The target is a bacterial transcriptional regulator.

Target sequence: MADKKIVDEIHKIANRRGNGQLRREIWADQYGVVTRYNLAYINHRLSQGDNGRVIGYDNAHGFHHRHYLGGIEAVDFISFEQIEDCFQKDWTSLRRN

Starting nanobody, numbered sequentially along the chain: EVKLVESGGGLVQPGGSLRLSCAASGFTFSVYDMGWYRQTPGKQRDLVADIDDYGGTNYGDSVKGRFTISRDNTKNTVYLQMNSLKPEDTAVYYCARKSFFFAENYQHWGQGTQVTVSS

Structure prediction before any mutation:
Amino acid sequence: MADKKIVDEIHKIANRRGNGQLRREIWADQYGVVTRYNLAYINHRLSQGDNGRVIGYDNAHGFHHRHYLGGIEAVDFISFEQIEDCFQKDWTSLRRN
Amino acid sequence: EVKLVESGGGLVQPGGSLRLSCAASGFTFSVYDMGWYRQTPGKQRDLVADIDDYGGTNYGDSVKGRFTISRDNTKNTVYLQMNSLKPEDTAVYYCARKSFFFAENYQHWGQGTQVTVSS
Repeated sequence: MADKKIVDEIHKIANRRGNGQLRREIWADQYGVVTRYNLAYINHRLSQGDNGRVIGYDNAHGFHHRHYLGGIEAVDFISFEQIEDCFQKDWTSLRRN
Repeated sequence: EVKLVESGGGLVQPGGSLRLSCAASGFTFSVYDMGWYRQTPGKQRDLVADIDDYGGTNYGDSVKGRFTISRDNTKNTVYLQMNSLKPEDTAVYYCARKSFFFAENYQHWGQGTQVTVSS
């Protein structure tokens, strides 16, 4: 059963707000249930590896995980809203340095 | 739990002023963009003003020069100073926590505060 990508949004971050871009991708099954997500903050000035991904959250490879400055760690999933809030806090913390 | 509580609404004569406040809790206020919206019966909510986490502001055309949005990150509060009020400013005013992503731009709203401008 193939999931469909229902959200693919990119938002460029103004230079005064830290530069880079945010990406949000969401897939859902035929019943509208979210099955896969990818949130990323991409900034090639802050990261040369991982195609410029500084911070990311996704559930690829069968578990929910966080990409942080080249490291990867599993995260507990409570809700997608909580994942998005963690993402907001992470990228805004790094862009201010 | 994210909570937004508006206050400061009321009845005022044309040409008068009001200051709205929105007390926020349950999230790291300083890293989110915030906004004020208003709604009259039967219509969708319209942007009045927003303010980003670096203090950049944006205003709806009908309120430019009369309204000022501000924030105090030490008090987790966003304000709307409304001057030179007109009858067409009558509405329920809502505080919102914004998102960069279009589909969820207004995930959390307060309950609103009524502003009525009438003779």

The structures and binding outcomes here are all predictions, with no affinity measurements behind them.

The first mutant carries Y32W in CDR1, and predicted binding is greatly improved over the starting sequence. Tyrosine and tryptophan both hydrogen-bond to target D85 and lie against target Q88, on one helix. The larger indole ring may cover that surface more fully, but the contacts alone do not explain so large a gain, and binder D52 even loses its salt bridge to target R17. This mutant becomes the parent sequence.

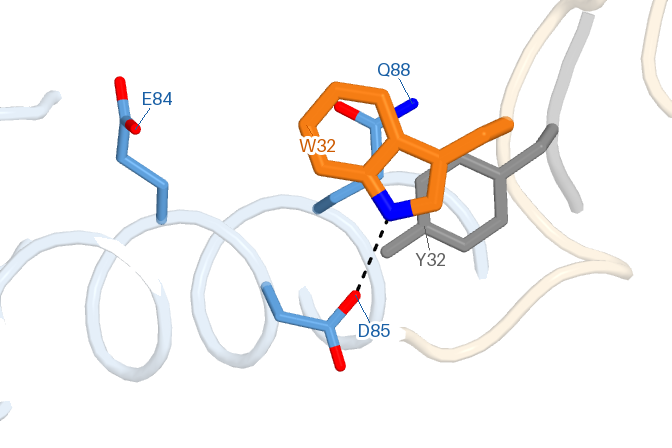
Y32W beside target E84, D85 and Q88, with the old side chain in gray, the new one in orange and target residues in blue. Dashes in these pictures mark polar contacts in a single prediction; the text goes by what most predictions agree on, which may be fewer bonds.

N105D, in CDR3, leaves predicted binding essentially unchanged. Neither the asparagine nor the aspartate keeps up a contact with the target, so the added negative charge appears to have no partner in this setting. The parent sequence keeps N105.

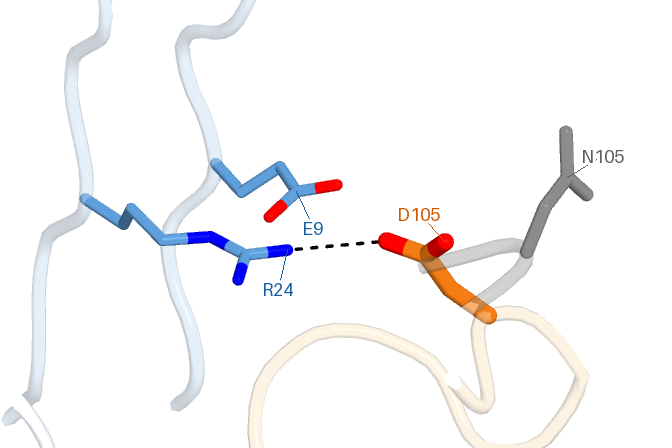
N105D, shown with target E9 and R24.

With F101L, also in CDR3, predicted binding is about the same as for the parent sequence. The phenylalanine spreads across target strand residues E9, H11, L22, R23 and R24, whereas leucine meets V7, E9 and R24. Backbone hydrogen bonds from binder F100 to target H11 and from binder A103 to target E9 also disappear. A smaller hydrophobic side chain seems adequate despite these losses, but the mutation is not kept.

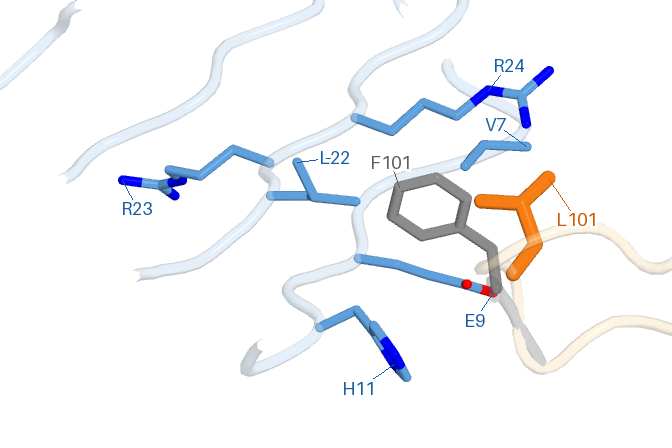
F101L among target V7, E9, H11, L22, R23 and R24.

Pairing N105D with Y106S improves predicted binding. Neither original residue engages the target consistently, but D105 now forms a salt bridge with target R24, S106 grazes the same arginine, and binder A103 settles against target V7. Since N105D alone made no difference, a reasonable inference is that removing the bulky neighbouring tyrosine lets the aspartate reach R24, although the serine may also help in its own right. Both mutations enter the parent sequence.

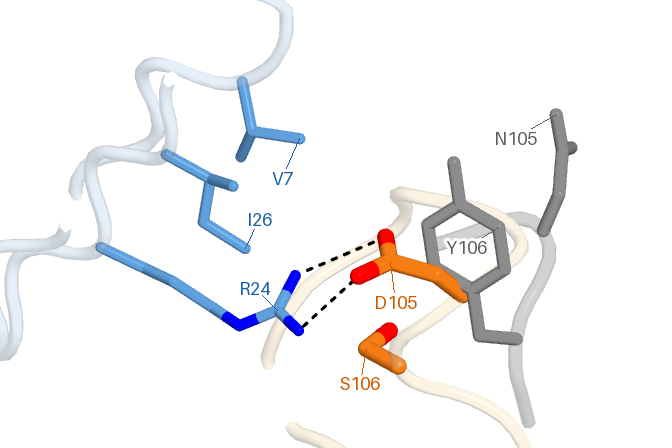
N105D and Y106S with target V7, R24 and I26, the old binder laid onto the new pose.

F101R sharply reduces predicted binding. The broad contact of the phenylalanine with target E9, H11, L22, R23 and R24 shrinks to a faint touch on H11. Binder F100 comes away from target I13 and R17, and binder V2 loses its backbone hydrogen bond to target E81; new packing by binder W32 and D52 does not compensate. Given that leucine was tolerated, the likely problem is a positive charge on a patch that favors hydrophobic cover and already holds arginines. F101 stays.

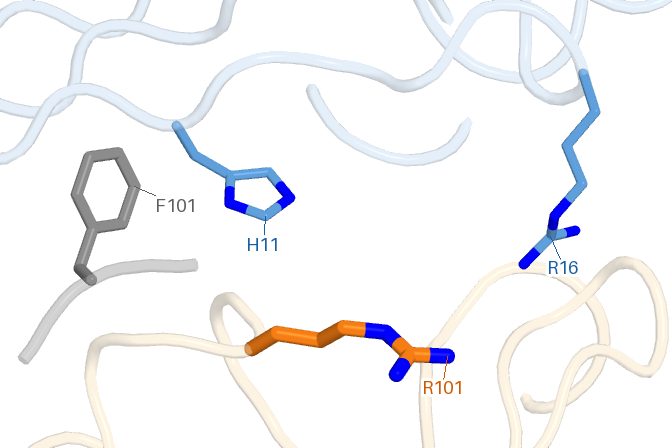
F101R with target H11 and R16, the old binder superposed on the new pose.

Predicted binding is effectively unchanged by Y54F in CDR2. Removing the hydroxyl removes a hydrogen bond to target R95, while the ring still rests against that arginine. The bond therefore seems to contribute little, as is common where water can supply a substitute. The parent sequence retains Y54.

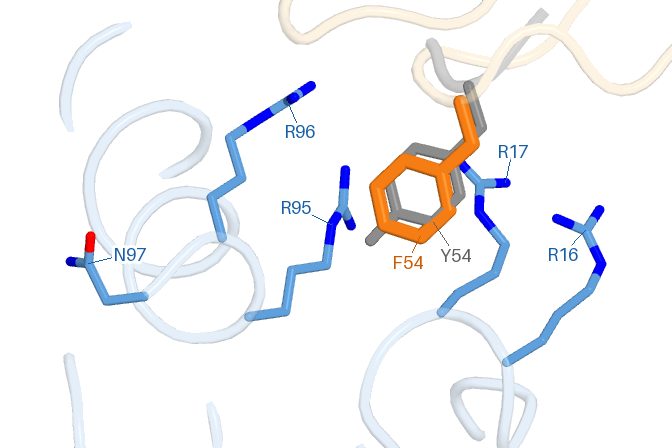
Y54F near target R16, R17, R95, R96 and N97.

The double mutant W32Y and F101L shows greatly reduced predicted binding. Y32 keeps the contacts with target D85 and Q88, and L101 holds target E9, L22 and R24 but lets go of H11 and R23. Binder D52 gains packing against target R17, while binder V2, A103 and D105 lose their respective links to target E81, V7 and R24. The earlier single mutants point to the loss of tryptophan as the main cause, though leucine may cost more in this parent sequence. Neither mutation is kept.

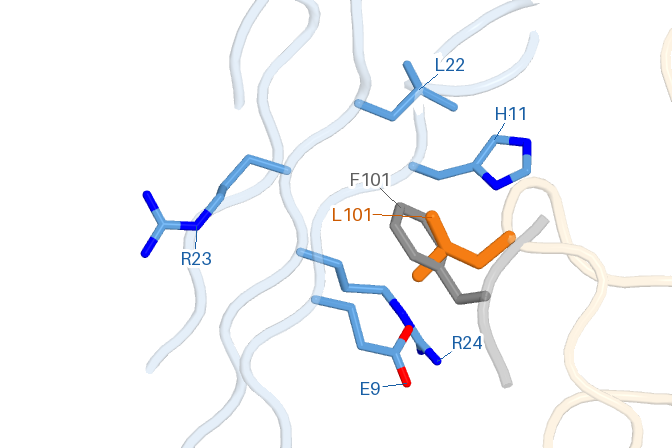
The F101L site of the double mutant, with target E9, H11, L22, R23 and R24.

W32T also reduces predicted binding by a wide margin. Where the tryptophan bonded to target D85 and leaned on Q88, the threonine mutant cannot be placed reliably on the target, so there are no new contacts to compare. A short, branched side chain probably cannot reach across the same stretch of helix. W32 is retained.

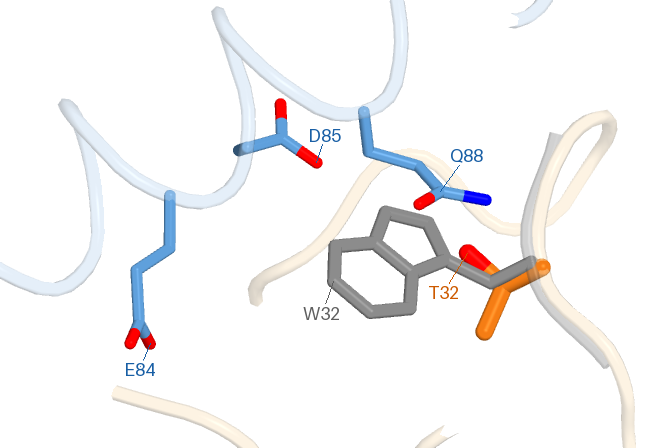
W32T, shown with target E84, D85 and Q88.

Combining D33H with F101L leaves predicted binding much reduced. The salt bridge from binder D33 to target R17 becomes a histidine hydrogen bond, L101 contacts only target H11, and binder F100 loses its packing against target H11, I13 and R17. Losing the negative charge opposite R17 plausibly unsettles the neighbouring CDR3, but the effect of D33H cannot be separated from that of F101L. The parent sequence stays as it is.

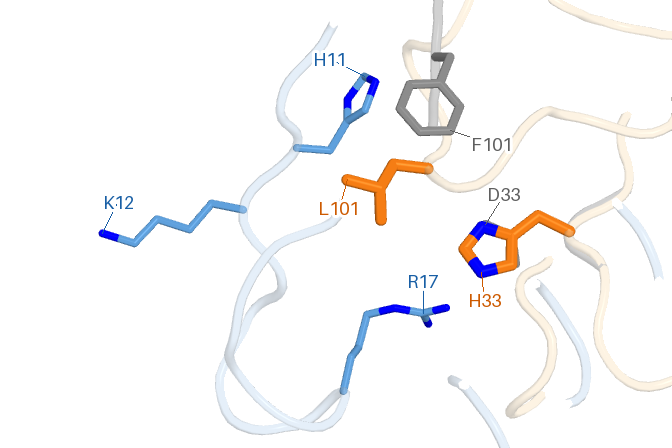
D33H and F101L with target H11, K12 and R17, the old binder laid onto the new pose.

When D53S and T57P are made together in CDR2, predicted binding is strongly reduced. D53 forms salt bridges with target R17 and R95, and serine offers only a hydrogen bond to R95. Position 57 has no lasting target contact with either residue, although proline could distort the loop. CDR3 also loses contacts with target V7, E9 and I13. The missing charge, the proline or both could be responsible, and neither mutation is carried forward.

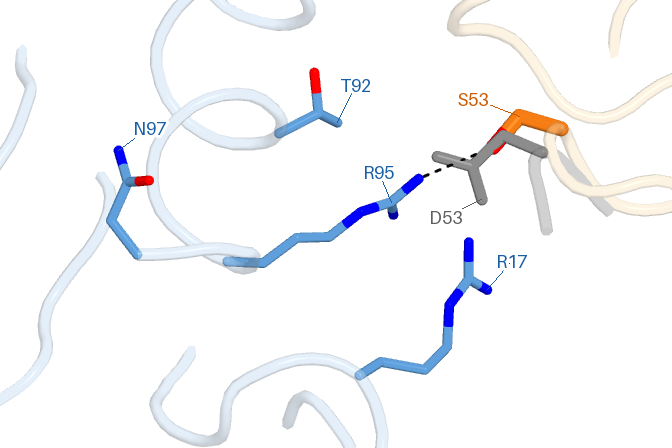
The D53S site of the double mutant, with target R17, T92, R95 and N97.

Y54N makes no appreciable difference to predicted binding. Asparagine gives up both the hydrogen bond and the ring contact with target R95, and binder F100 slips off target R17. Together with Y54F, this suggests that neither the hydroxyl nor the ring at position 54 carries much of the interface. Y54 remains in the parent sequence.

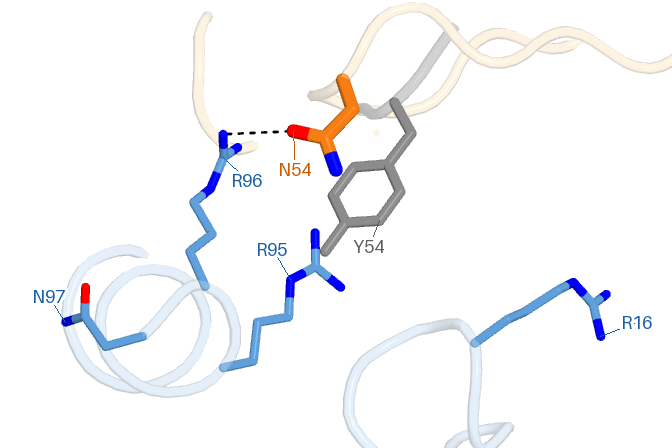
Y54N near target R16, R95, R96 and N97.

For the mutant with W32E and D53I, predicted binding is greatly reduced. The parent sequence uses W32 against target D85 and Q88 and D53 against target R17 and R95, while the mutant has no dependable bound arrangement. Glutamate would put a negative charge near D85, and isoleucine would take one away from the arginines. Either could be damaging, and both are set aside.

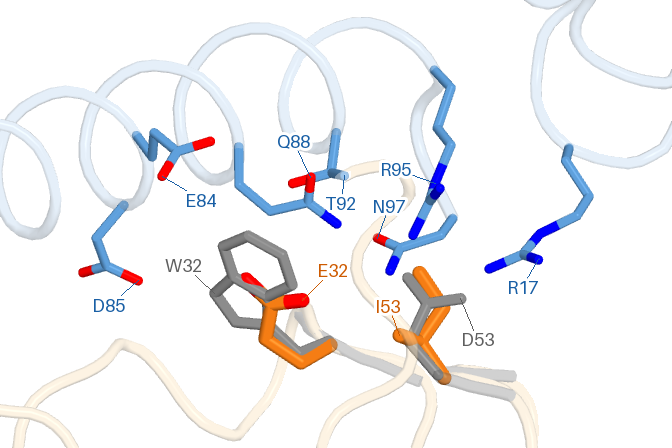
W32E and D53I laid onto the earlier design's pose, with target residues including R17, D85, Q88 and R95.

W32Q on its own reduces predicted binding severely. Glutamine is uncharged and could in principle donate a hydrogen bond to target D85 as the indole does, yet no trustworthy complex emerges. Hydrogen-bonding ability thus seems insufficient without a broad ring to lay against target Q88. The tryptophan stays.

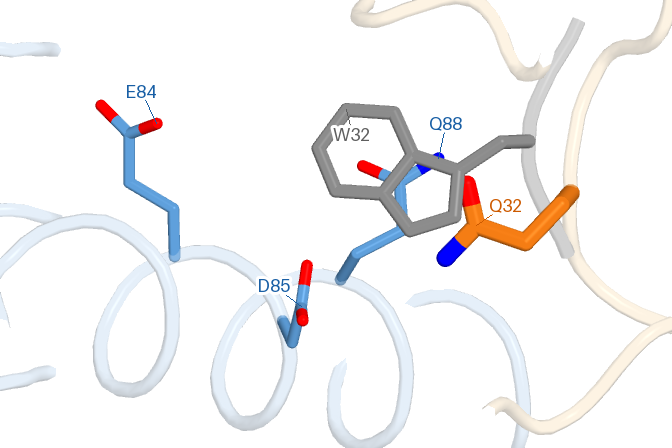
W32Q beside target E84, D85 and Q88.

With W32T and F101N together, predicted binding is again far below that of the parent sequence. The mutant lacks both the ring facing target D85 and Q88 and the ring covering the target strands around E9 and L22, and its position on the target is uncertain. W32T alone already caused a large loss, so this says little about asparagine at position 101. The pair is dropped.

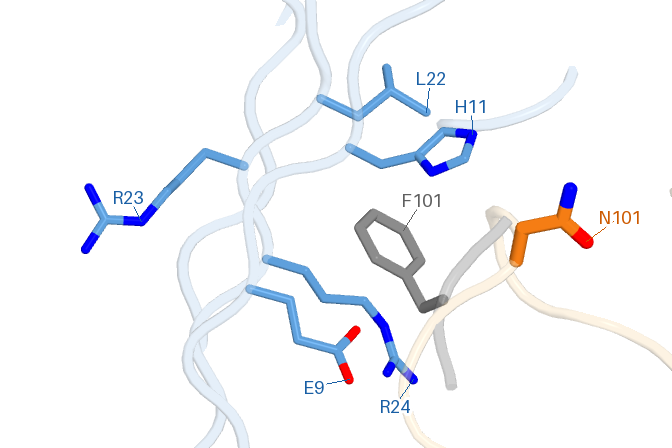
The F101N site of the double mutant, with target E9, H11, L22, R23 and R24.

D52P combined with F100L leaves predicted binding roughly unchanged. Proline gives up the salt bridge to target R16. Leucine keeps the phenylalanine's contacts with target H11, L22 and W91, loses I13 and R17, and gains a backbone hydrogen bond to H11. Meanwhile binder Y54 shifts from target R95 to R16 and R17, perhaps filling in for what was lost. Both positions appear to have some latitude, although opposing effects could be cancelling. The parent sequence is retained.

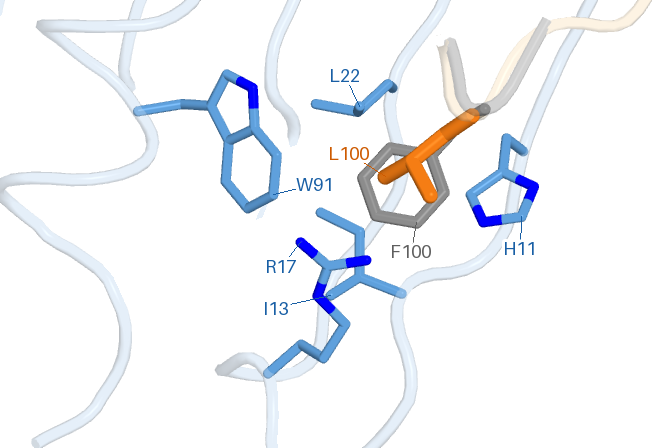
The F100L site of the double mutant, with target H11, I13, R17, L22 and W91.

Predicted binding is heavily reduced by W32S. The model yields no reliable placement, so nothing can be seen to replace the tryptophan's contacts with target D85 and Q88. Serine fits the pattern of threonine and glutamine, in which a smaller polar side chain apparently offers too little surface to this helix. W32 is kept.

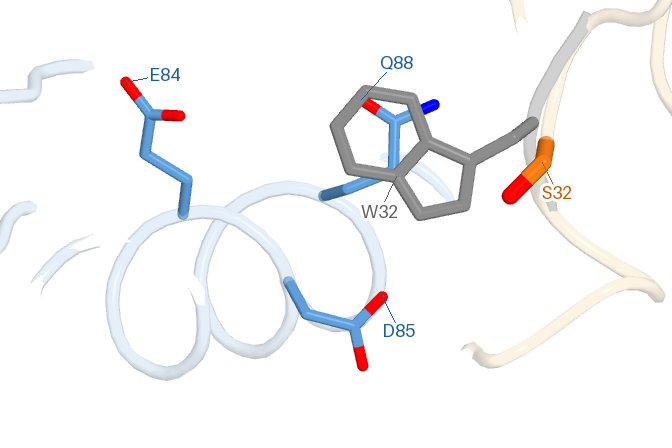
W32S, shown with target E84, D85 and Q88.

F100Y, in CDR3, gives improved predicted binding. The ring stays against target H11, L22 and W91 and leaves I13 and R17. It now also contacts and hydrogen-bonds to target Q88, and its backbone bonds to H11. The Q88 interaction is the likeliest source of the gain, since the F100L double mutant had the same backbone bond without improving. Binder Y54 loses its hold on target R95, which earlier mutants suggest matters little. Y100 joins the parent sequence.

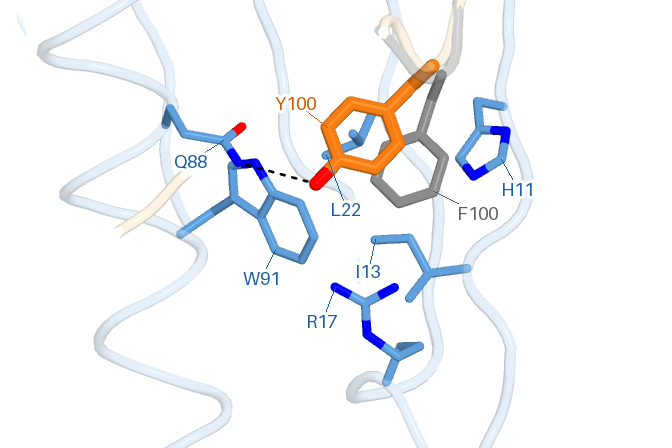
F100Y among target H11, I13, R17, L22, Q88 and W91.

D105A reduces predicted binding. Alanine cannot form the salt bridge with target R24 and finds no other stable contact, and binder A103 comes off target V7. These are the interactions that appeared with N105D and Y106S, which supports the view that the aspartate contributes once serine is beside it. D105 stays.

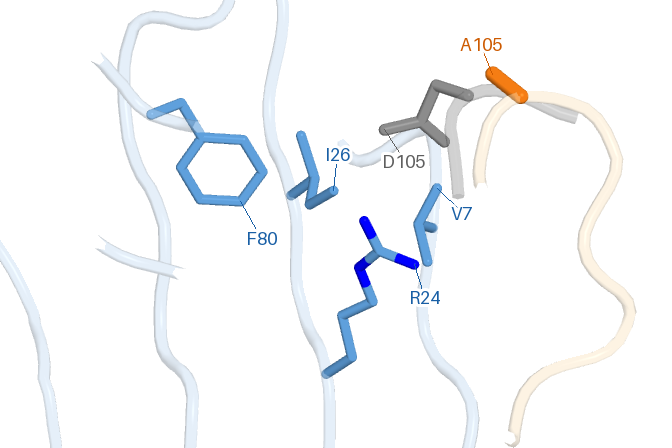
D105A with target V7, R24, I26 and F80.

With F27P in CDR1, predicted binding is greatly reduced. Both residues only brush target D85, so the cause is probably indirect. Binder W32 loses its hydrogen bond to D85 and binder T28 loses its backbone bond to the same residue. New packing of T28 against D85 and a backbone bond from binder E1 to target E81 do not make up for this. Proline may reshape the loop that presents W32, by restricting the backbone or by removing a supporting ring. The mutation is not adopted.

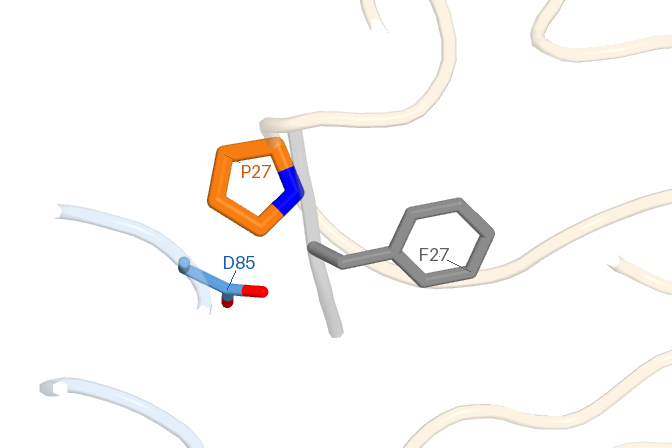
F27P beside target D85.

The best design overall is the parent sequence carrying Y32W, F100Y, N105D and Y106S. Its predicted binding is greatly improved over the start, and its interface is modelled with confidence.

Final sequence: EVKLVESGGGLVQPGGSLRLSCAASGFTFSVWDMGWYRQTPGKQRDLVADIDDYGGTNYGDSVKGRFTISRDNTKNTVYLQMNSLKPEDTAVYYCARKSYFFAEDSQHWGQGTQVTVSS

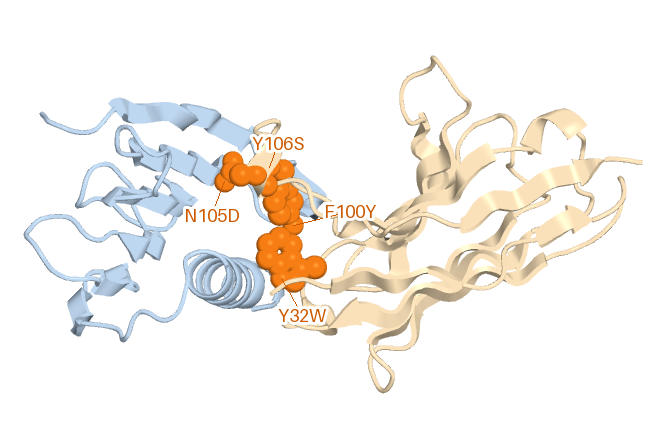
The whole final complex, with the target in pale blue, the binder in pale orange and the side chains that differ from the start as orange spheres.

The predictions favor, above all, tryptophan at binder position 32, hydrogen-bonded to target D85 and lying against Q88. Tyrosine makes the same contacts yet fares much worse, and threonine, glutamine and serine leave no reliable complex. Binder T28 and V31 add backbone bonds to the same helix, and the surrounding CDR1 is best kept intact, with phenylalanine rather than proline at position 27.

In CDR3, the predictions favor tyrosine at 100, whose ring meets target H11, L22 and W91 while it hydrogen-bonds to Q88. Position 101 suits a hydrophobic side chain over the target strands. Phenylalanine is the safer choice, since leucine is tolerated alone but also appears in two much poorer double mutants. The backbones of binder F102 and A103 bond to target E9, and aspartate at 105 pairs with target R24 when position 106 is serine rather than tyrosine.

Opposite the target's arginine-rich helices, the predictions support keeping binder D33 against R17 and binder D53 against R17, R95 and R96, although the evidence for both comes from double mutants. Binder position 54, and possibly 52, has room for variation. The changes to avoid are a smaller residue at 32, arginine at 101, proline at 27, and removal of the negative charge at 105 or, less certainly, at 33 and 53.